# Shaping a nanobody for a SWIM zinc finger protein

A tryptophan, with the largest side chain a protein can carry, sits in a helix toward the end of our target, a SWIM zinc finger family protein from Chloroflexota. The sequence may cover just one domain.

Target: MLREMTVSNRAHDLAAFMPIVRRAMRGLVDVRAGGYVVEETIPGTFRVVNAHTGRDYAVQYYERAGIWTCDCPDFRHRHLPLCKHIVMVWSSGLVNDEGVPRSCEPPF

The binder is a nanobody (VHH), whose three variable loops, CDR1 to CDR3, rise from a framework.

Starting design: QVQLQESGGGLVQPGGSLRLSCAASGDTSSIFAVGWYRQSPGKQRELVATILPGNFAFHVYSVKGRFTISRENAKNAWYLQMNSLKPEDTGVYYCHAFDLYDHDSWGQGTQVTVSS

Structure prediction before any mutation:
Amino acid sequence: MLREMTVSNRAHDLAAFMPIVRRAMRGLVDVRAGGYVVEETIPGTFRVVNAHTGRDYAVQYYERAGIWTCDCPDFRHRHLPLCKHIVMVWSSGLVNDEGVPRSCEPPF
Amino acid sequence: QVQLQESGGGLVQPGGSLRLSCAASGDTSSIFAVGWYRQSPGKQRELVATILPGNFAFHVYSVKGRFTISRENAKNAWYLQMNSLKPEDTGVYYCHAFDLYDHDSWGQGTQVTVSS
Repeated sequence: MLREMTVSNRAHDLAAFMPIVRRAMRGLVDVRAGGYVVEETIPGTFRVVNAHTGRDYAVQYYERAGIWTCDCPDFRHRHLPLCKHIVMVWSSGLVNDEGVPRSCEPPF
Repeated sequence: QVQLQESGGGLVQPGGSLRLSCAASGDTSSIFAVGWYRQSPGKQRELVATILPGNFAFHVYSVKGRFTISRENAKNAWYLQMNSLKPEDTGVYYCHAFDLYDHDSWGQGTQVTVSS
């Protein structure tokens, strides 16, 4: 099932959106090369770590609301529904094709 | 190298619906993200919707609730379902693909015209 989110249509937020997608793609490549580490610390809570700097970010899935958050400046200050850290979690294998963490799937 | 072909554009009255299709060929397994952009006369090309890994779809605010981007999981095809069309939705709609090799691919565009 598709999970719909809204991207802000303020001009500067729109101009920043595709660079965020490109940075997320490069982050996925970096995860595979060991540049970033993605781990689930408890069900629905993820830690994304830049292996070069040690800087980490908290990504959270809220099951009741069906939303994703991140504590990074892009997400917190730009009010976009997306940042590269969320996309890294989505692409990590820890999240199913419906956008739900595998740890949060119904039993069976 | 990815090649994209759009279809489904046309002339429609306000309140009508259209479904745009984008078919990909070539090295399609490398596609990371697909999106729909539109360009109105005298304006810059703007994002309308995009779909990312994990089947996450994003729509710009001006089309929320009216347009839906979707993907065929077993095929290299993407759609933009456009409902409740308004004259301001008029423009050329482009399919865009962004791949794991940092390549952008664009279709040639399909015209959507909404007028009474």

All structures and binding changes here are computed, and none has been confirmed by measurement. Positions run sequentially along each chain, without antibody numbering. Each variant is built on and compared with the best design so far, called the reference. That is initially the starting design, which the model cannot place reliably on the target.

## 1. N to L at position 55

This mutation replaces a polar CDR2 side chain that has no dependable contacts. With leucine in place, the binder is predicted to underperform the reference. Its placement remains uncertain, so contacts offer no explanation, and N55 stays.

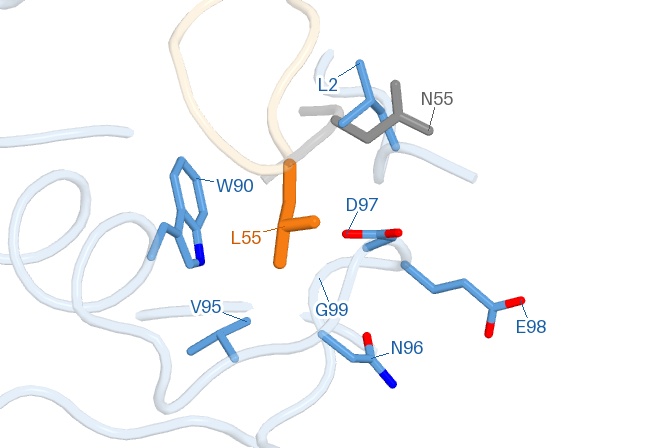
N to L at position 55 near target L2, W90 and D97, with the old side chain gray, the new one orange and target residues blue. Dashes in these pictures mark polar contacts in a single prediction; the description keeps to bonds found in a majority of the models.

## 2. N to G at position 55

Here the same asparagine loses its side chain altogether. The mutation leaves the predicted hold on the target about as it was. Neither design docks convincingly, so the tie says little about the position, and the reference is unchanged.

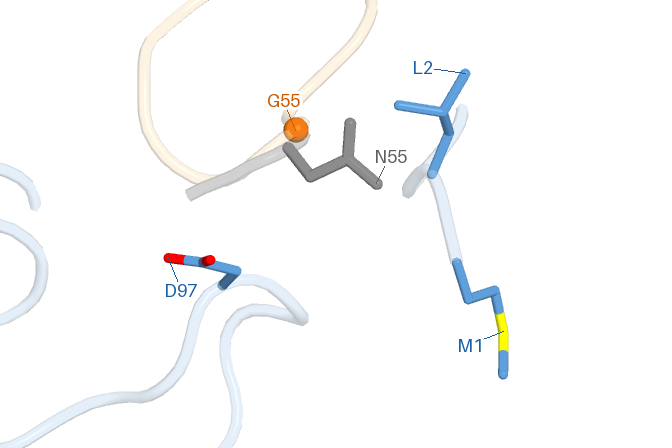
N to G at position 55, with target M1, L2 and D97.

## 3. D to F at position 102

An acidic CDR3 residue with no established partner becomes aromatic. This variant is a weaker predicted binder than the reference. The added hydrophobic surface brings no settled binding mode, and D102 remains.

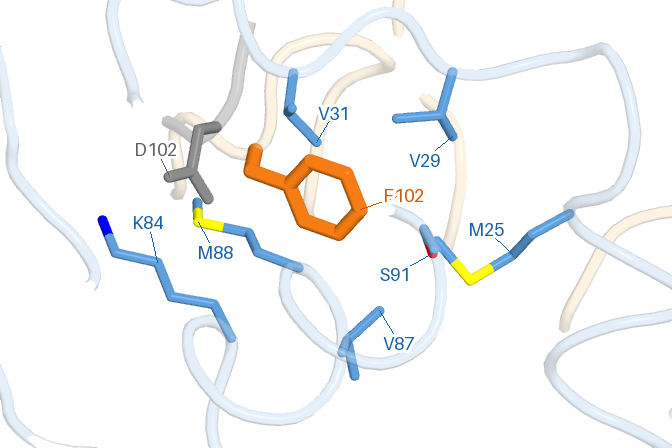
D to F at position 102 near target M25, V29 and V87, with the old binder overlaid on the new pose.

## 4. F to W at position 58, D to L at position 104

A CDR2 ring grows and a CDR3 charge disappears, both at positions without known contacts. With these mutations, the binder is expected to trail the reference. There is still no trustworthy structure to interpret, and neither is kept.

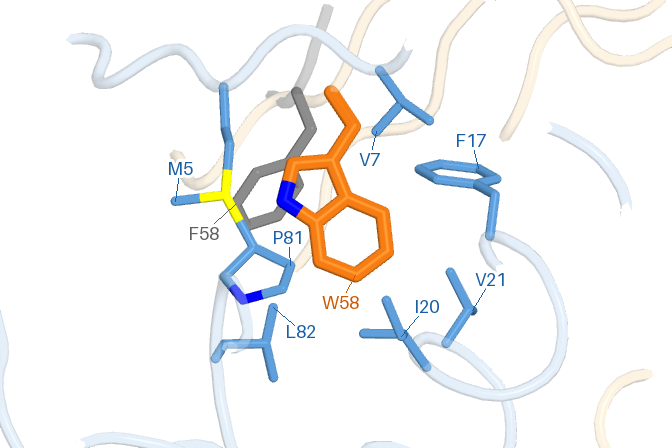
F to W at position 58, with target M5, V7, F17 and L82.

## 5. L to K at position 100, D to L at position 102

CDR3 gains a positive charge and loses a negative one, again with no contacts to go on. The pair loosens the predicted hold. Docking stays ambiguous, the two effects cannot be separated, and the starting design remains the reference.

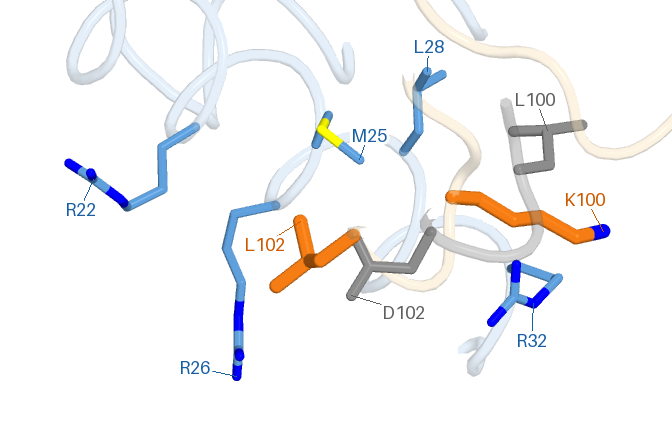
L to K at position 100 and D to L at position 102, with target R22, M25, R26 and R32.

## 6. T to N at position 50

At the start of CDR2, a threonine with no assignable contacts gives way to another small polar residue. This variant is predicted to be a far stronger binder, and it becomes the reference.

A well-defined complex now emerges, with binder N50 resting against target F17. That contact hardly explains so large a gain. Asparagine branches farther from the backbone than threonine and carries a flat amide, which may fit here better or help position CDR2.

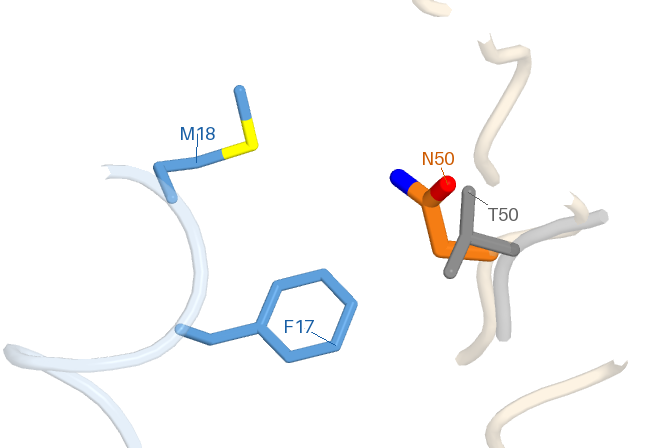
T to N at position 50, with target F17 and M18.

## 7. N to G at position 55

In the new reference, binder N55 touches target L2 and shares a backbone hydrogen bond with target R3. With glycine there, the binder falls far below the reference in the prediction and no longer docks reliably.

Glycine can still make backbone bonds, but its flexibility may unsettle the loop. The earlier tie for this mutation probably reflects having no defined interface to lose. N55 is retained.

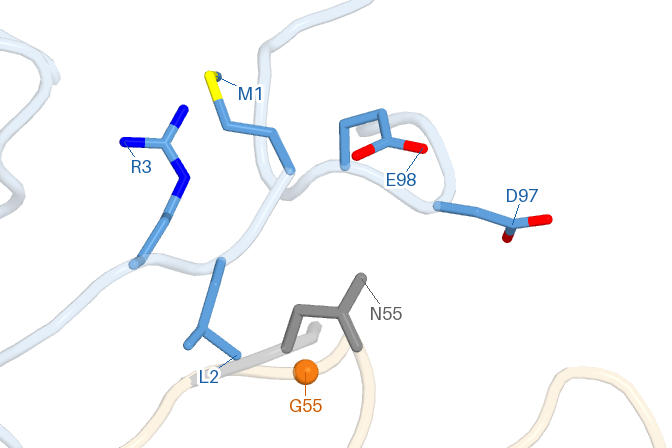
N to G at position 55 near target L2, R3 and D97, with the variant overlaid on the earlier design's pose.

## 8. F to L at position 98

Binder F98, in CDR3, lies against the target's helical residues M18, R22 and M25. Leucine tightens the predicted hold, and this variant becomes the reference.

L98 keeps R22 and M25 and trades M18 for V21, while framework L47 picks up target V7. A smaller hydrophobic side chain plausibly nestles against this helix more easily than a rigid ring.

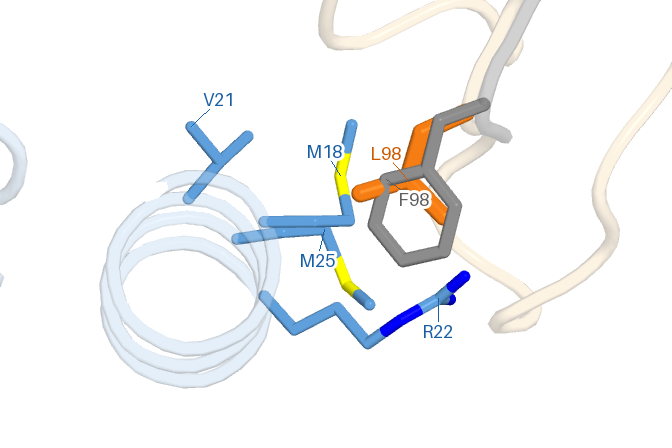
F to L at position 98, with target M18, V21, R22 and M25.

## 9. P to V at position 53

Binder P53, in CDR2, only grazes the target's tryptophan, W90. The valine variant is predicted to bind about as well as the reference. V53 makes no persistent contact, suggesting that neither proline's rigidity nor its light touch contributes much. P53 stays for this round.

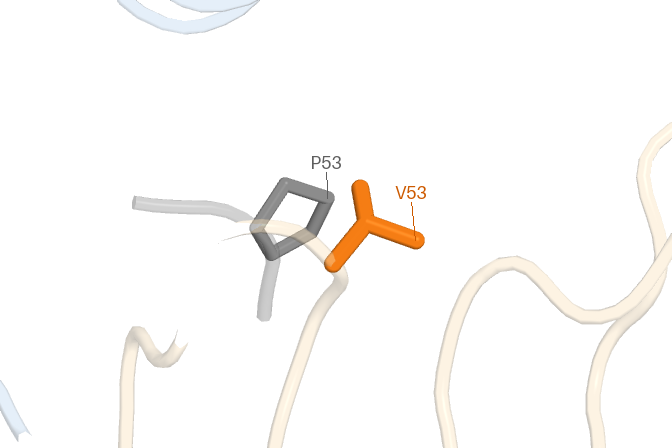
P to V at position 53, with no target residue near enough to draw.

## 10. F to V at position 56, F to L at position 58

These CDR2 rings cover a broad patch of the target: F56 meets R3, M5, L82 and W90, while F58 meets M5, V7, F17, L80 and L82. With both reduced, the binder is predicted to underperform the reference by a wide margin.

V56 retains only M5 and W90, and L58 only V7 and F17. Binder Y61 and S62 lose their hydrogen bonds to target N9, and binder L100 leaves target V29. Framework Y37 gains target L14, F17 and M18, apparently without compensating. Thinner hydrophobic coverage is a likely cause, though neither mutation is isolated. Both rings stay.

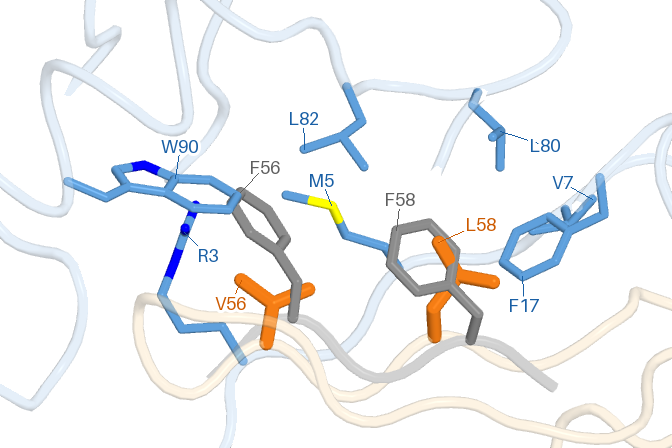
F to V at position 56 and F to L at position 58, with target M5, V7, F17, L82 and W90.

## 11. F to Y at position 58, L to T at position 98

Both mutations put a hydroxyl into a largely hydrophobic setting: binder F58 sits on the patch around target M5 and F17, and L98 on target V21, R22 and M25. The predicted hold becomes far looser, and the pair is discarded.

The nanobody docks differently, with Y58 against target V7 and P81 and T98 hydrogen bonded to target D74. Burying a hydroxyl without a partner is costly, which could disfavor the original arrangement at either position.

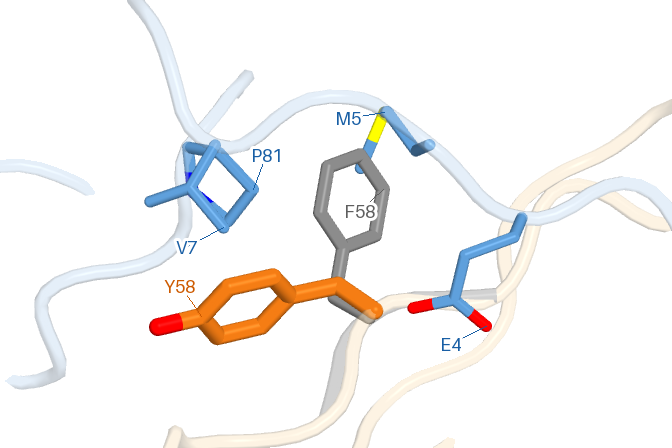
F to Y at position 58 near target M5, V7 and P81, with the old binder overlaid on the new pose.

## 12. A to G at position 33

Binder A33, in CDR1, just brushes target V21. The glycine variant is about as effective as the reference in the prediction. G33 has no lasting contact, so the methyl group seems to add little. The reference keeps alanine.

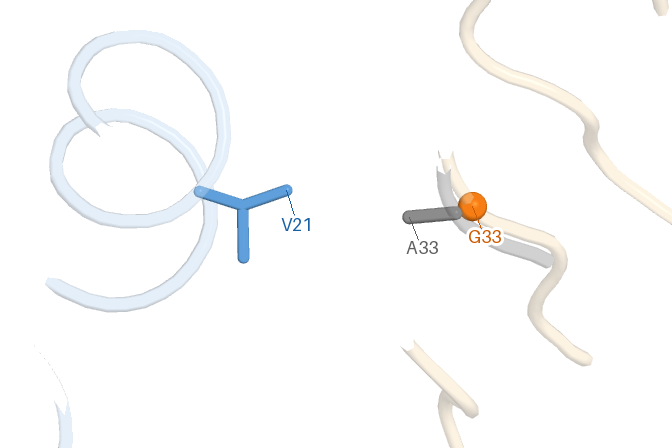
A to G at position 33, with target V21.

## 13. L to H at position 52, L to I at position 98

Both binder leucines touch target V21, and L98 also reaches R22 and M25. With these mutations, the binder is predicted to lag far behind the reference, and its placement becomes uncertain. Histidine's polarity or isoleucine's branch beside the backbone might spoil the fit around V21, but no reliable contacts remain to tell. Both leucines stay.

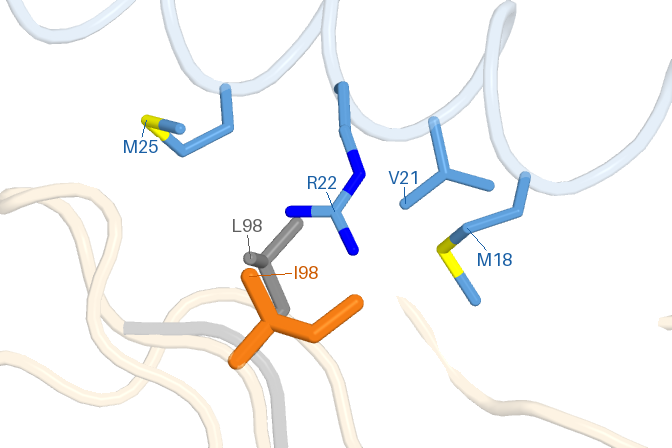
L to I at position 98 near target V21, R22 and M25, with the variant overlaid on the earlier design's pose.

## 14. L to Y at position 52, L to F at position 98

The same leucines beside target V21 now become aromatic, restoring the original residue at 98. The predicted hold loosens, so the reference stands.

In a different binding arrangement, Y52 contacts target F17 and L82 and hydrogen bonds to the L82 backbone, while F98 moves to target K84. The rings may be too bulky for the previous fit. Phenylalanine at 98 has already fared worse than leucine on its own, so tyrosine's share is unclear.

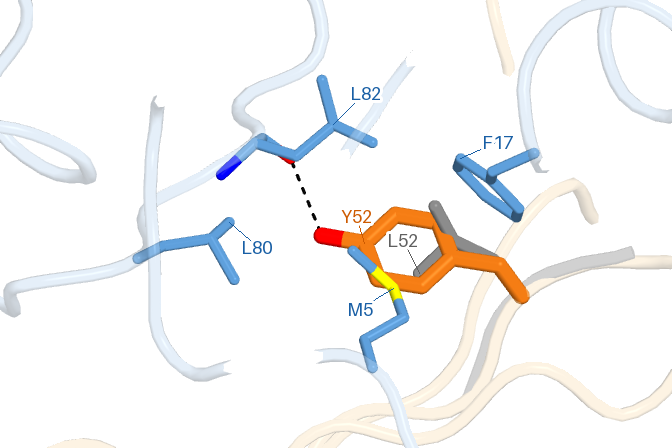
L to Y at position 52 near target F17, L80 and L82, with the old binder overlaid on the new pose.

## 15. P to L at position 53, A to K at position 57

Binder P53 skims target W90, while A57 touches target L2 and forms backbone hydrogen bonds with R3 and M5. This CDR2 variant is a stronger predicted binder and becomes the reference.

L53 reaches lightly toward target L28, V87, W90 and S91. K57 preserves the backbone bonds and lies against target E4, a suitable neighbor for a positive charge, although no salt bridge appears.

Other binder residues adjust. Y37 gains M18, F58 gains P81, L52 leaves V21, and N55 gives up L2 and exchanges its backbone bond with R3 for a different hydrogen bond to it. Longer reach at either mutated position could explain the improvement.

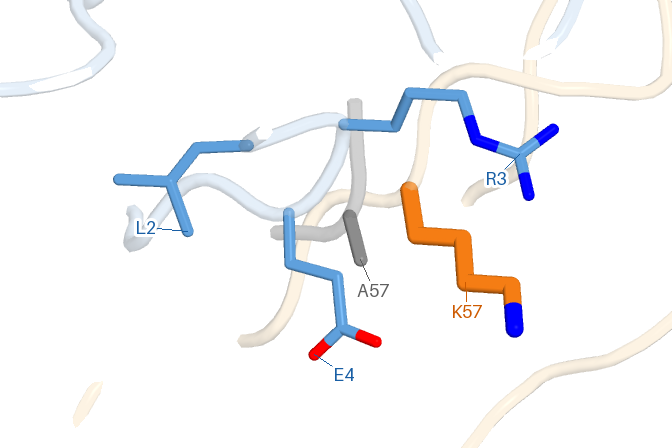
A to K at position 57, with target L2, R3 and E4.

## 16. F to L at position 32, L to V at position 53

Binder F32, in CDR1, spans target V21, A24, M25, L28 and V87, while L53 lightly meets the adjoining surface. With both shortened, the binder is predicted to do far worse than the reference.

L32 holds only M25 and L28, and V53 just skims W90. Binder L52 gains M25, but Y37 loses M18, F58 loses L82 and N55 loses its bond to R3. Valine at 53 matched proline earlier, which casts suspicion on the missing ring, though losing L53 may also matter. Neither mutation is kept.

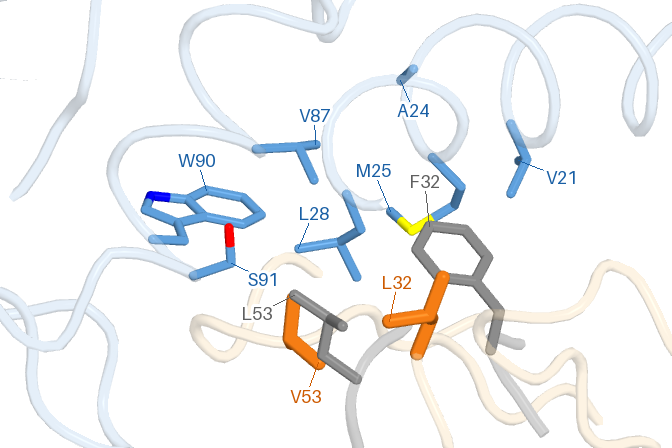
F to L at position 32 and L to V at position 53, with target V21, M25, L28, V87 and W90.

## 17. F to V at position 58

Binder F58 now contacts target M5, V7, F17, P81, L82 and W90. Valine leaves the predicted hold roughly as it was, and the reference keeps F58.

V58 touches only M5 and F17, and binder Y37, L47 and L52 each lose contact with part of the target. However, L52 regains V21, F56 gains E4, and N55 bonds to the backbone of target D97, which may compensate. The tie hints that position 56 drove the loss in variant 10, although that used leucine at 58 and an earlier reference.

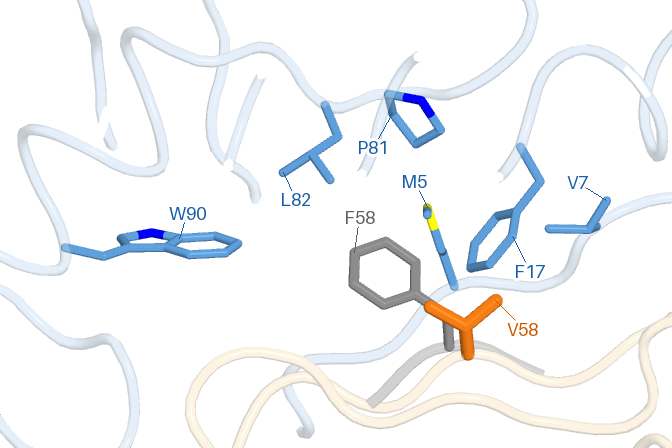
F to V at position 58, with target M5, V7, F17, L82 and W90.

## 18. N to G at position 50

This mutation removes the binder side chain that rests on target F17. The variant is a far weaker predicted binder, with no dependable placement, so N50 stays. Both glycine and threonine leave docking unresolved, suggesting that asparagine's particular shape or polarity helps organize the interface.

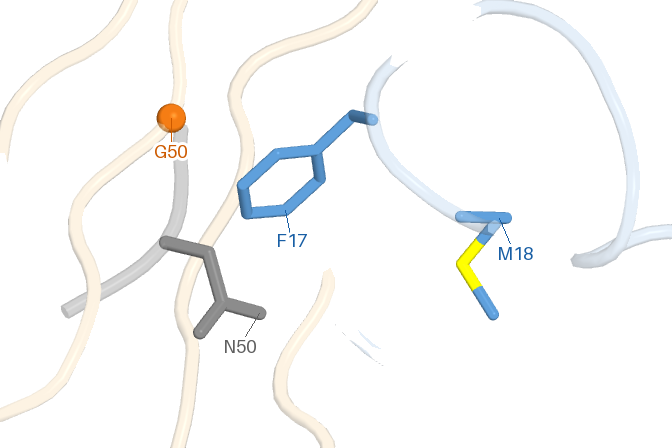
N to G at position 50, with target F17 and M18.

## What this target wants

The best design is variant 15, which has a confidently modelled interface and is predicted to bind far better than the start. It carries T to N at position 50, P to L at 53, A to K at 57 and F to L at 98.

Final design: QVQLQESGGGLVQPGGSLRLSCAASGDTSSIFAVGWYRQSPGKQRELVANILLGNFKFHVYSVKGRFTISRENAKNAWYLQMNSLKPEDTGVYYCHALDLYDHDSWGQGTQVTVSS

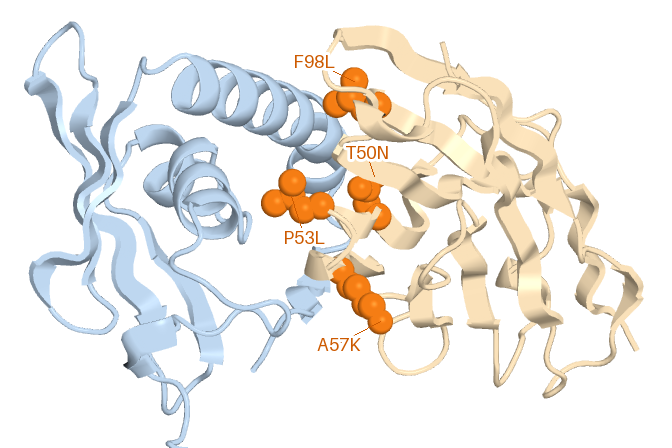
The final complex, with the target pale blue, the binder pale orange and side chains that differ from the start as orange spheres.

The predictions favor asparagine at binder position 50, against target F17, and prefer leucine to phenylalanine at 98, against V21, R22 and M25. They also support broad hydrophobic coverage, with F32 across the helical surface and F56 over M5 and W90, although those rings are only changed alongside other residues. Position 58 accepts valine as well as phenylalanine, and 33 tolerates glycine. L53 and K57 are favored as a pair.

Polar contacts complete the modelled interface. The backbones of binder K57, H59 and Y61 pair with the target's chain from R3 to V7, while Y61 and S62 bond to N9. Binder D102 forms salt bridges with target R22 and R26, and D104 with R22, so acidic side chains look well suited there.

The changes to avoid, by these predictions, are glycine at 50 or 55, shrinking 32 with 53 or 56 with 58, adding hydroxyls at both 58 and 98, and replacing the leucines at 52 and 98 together.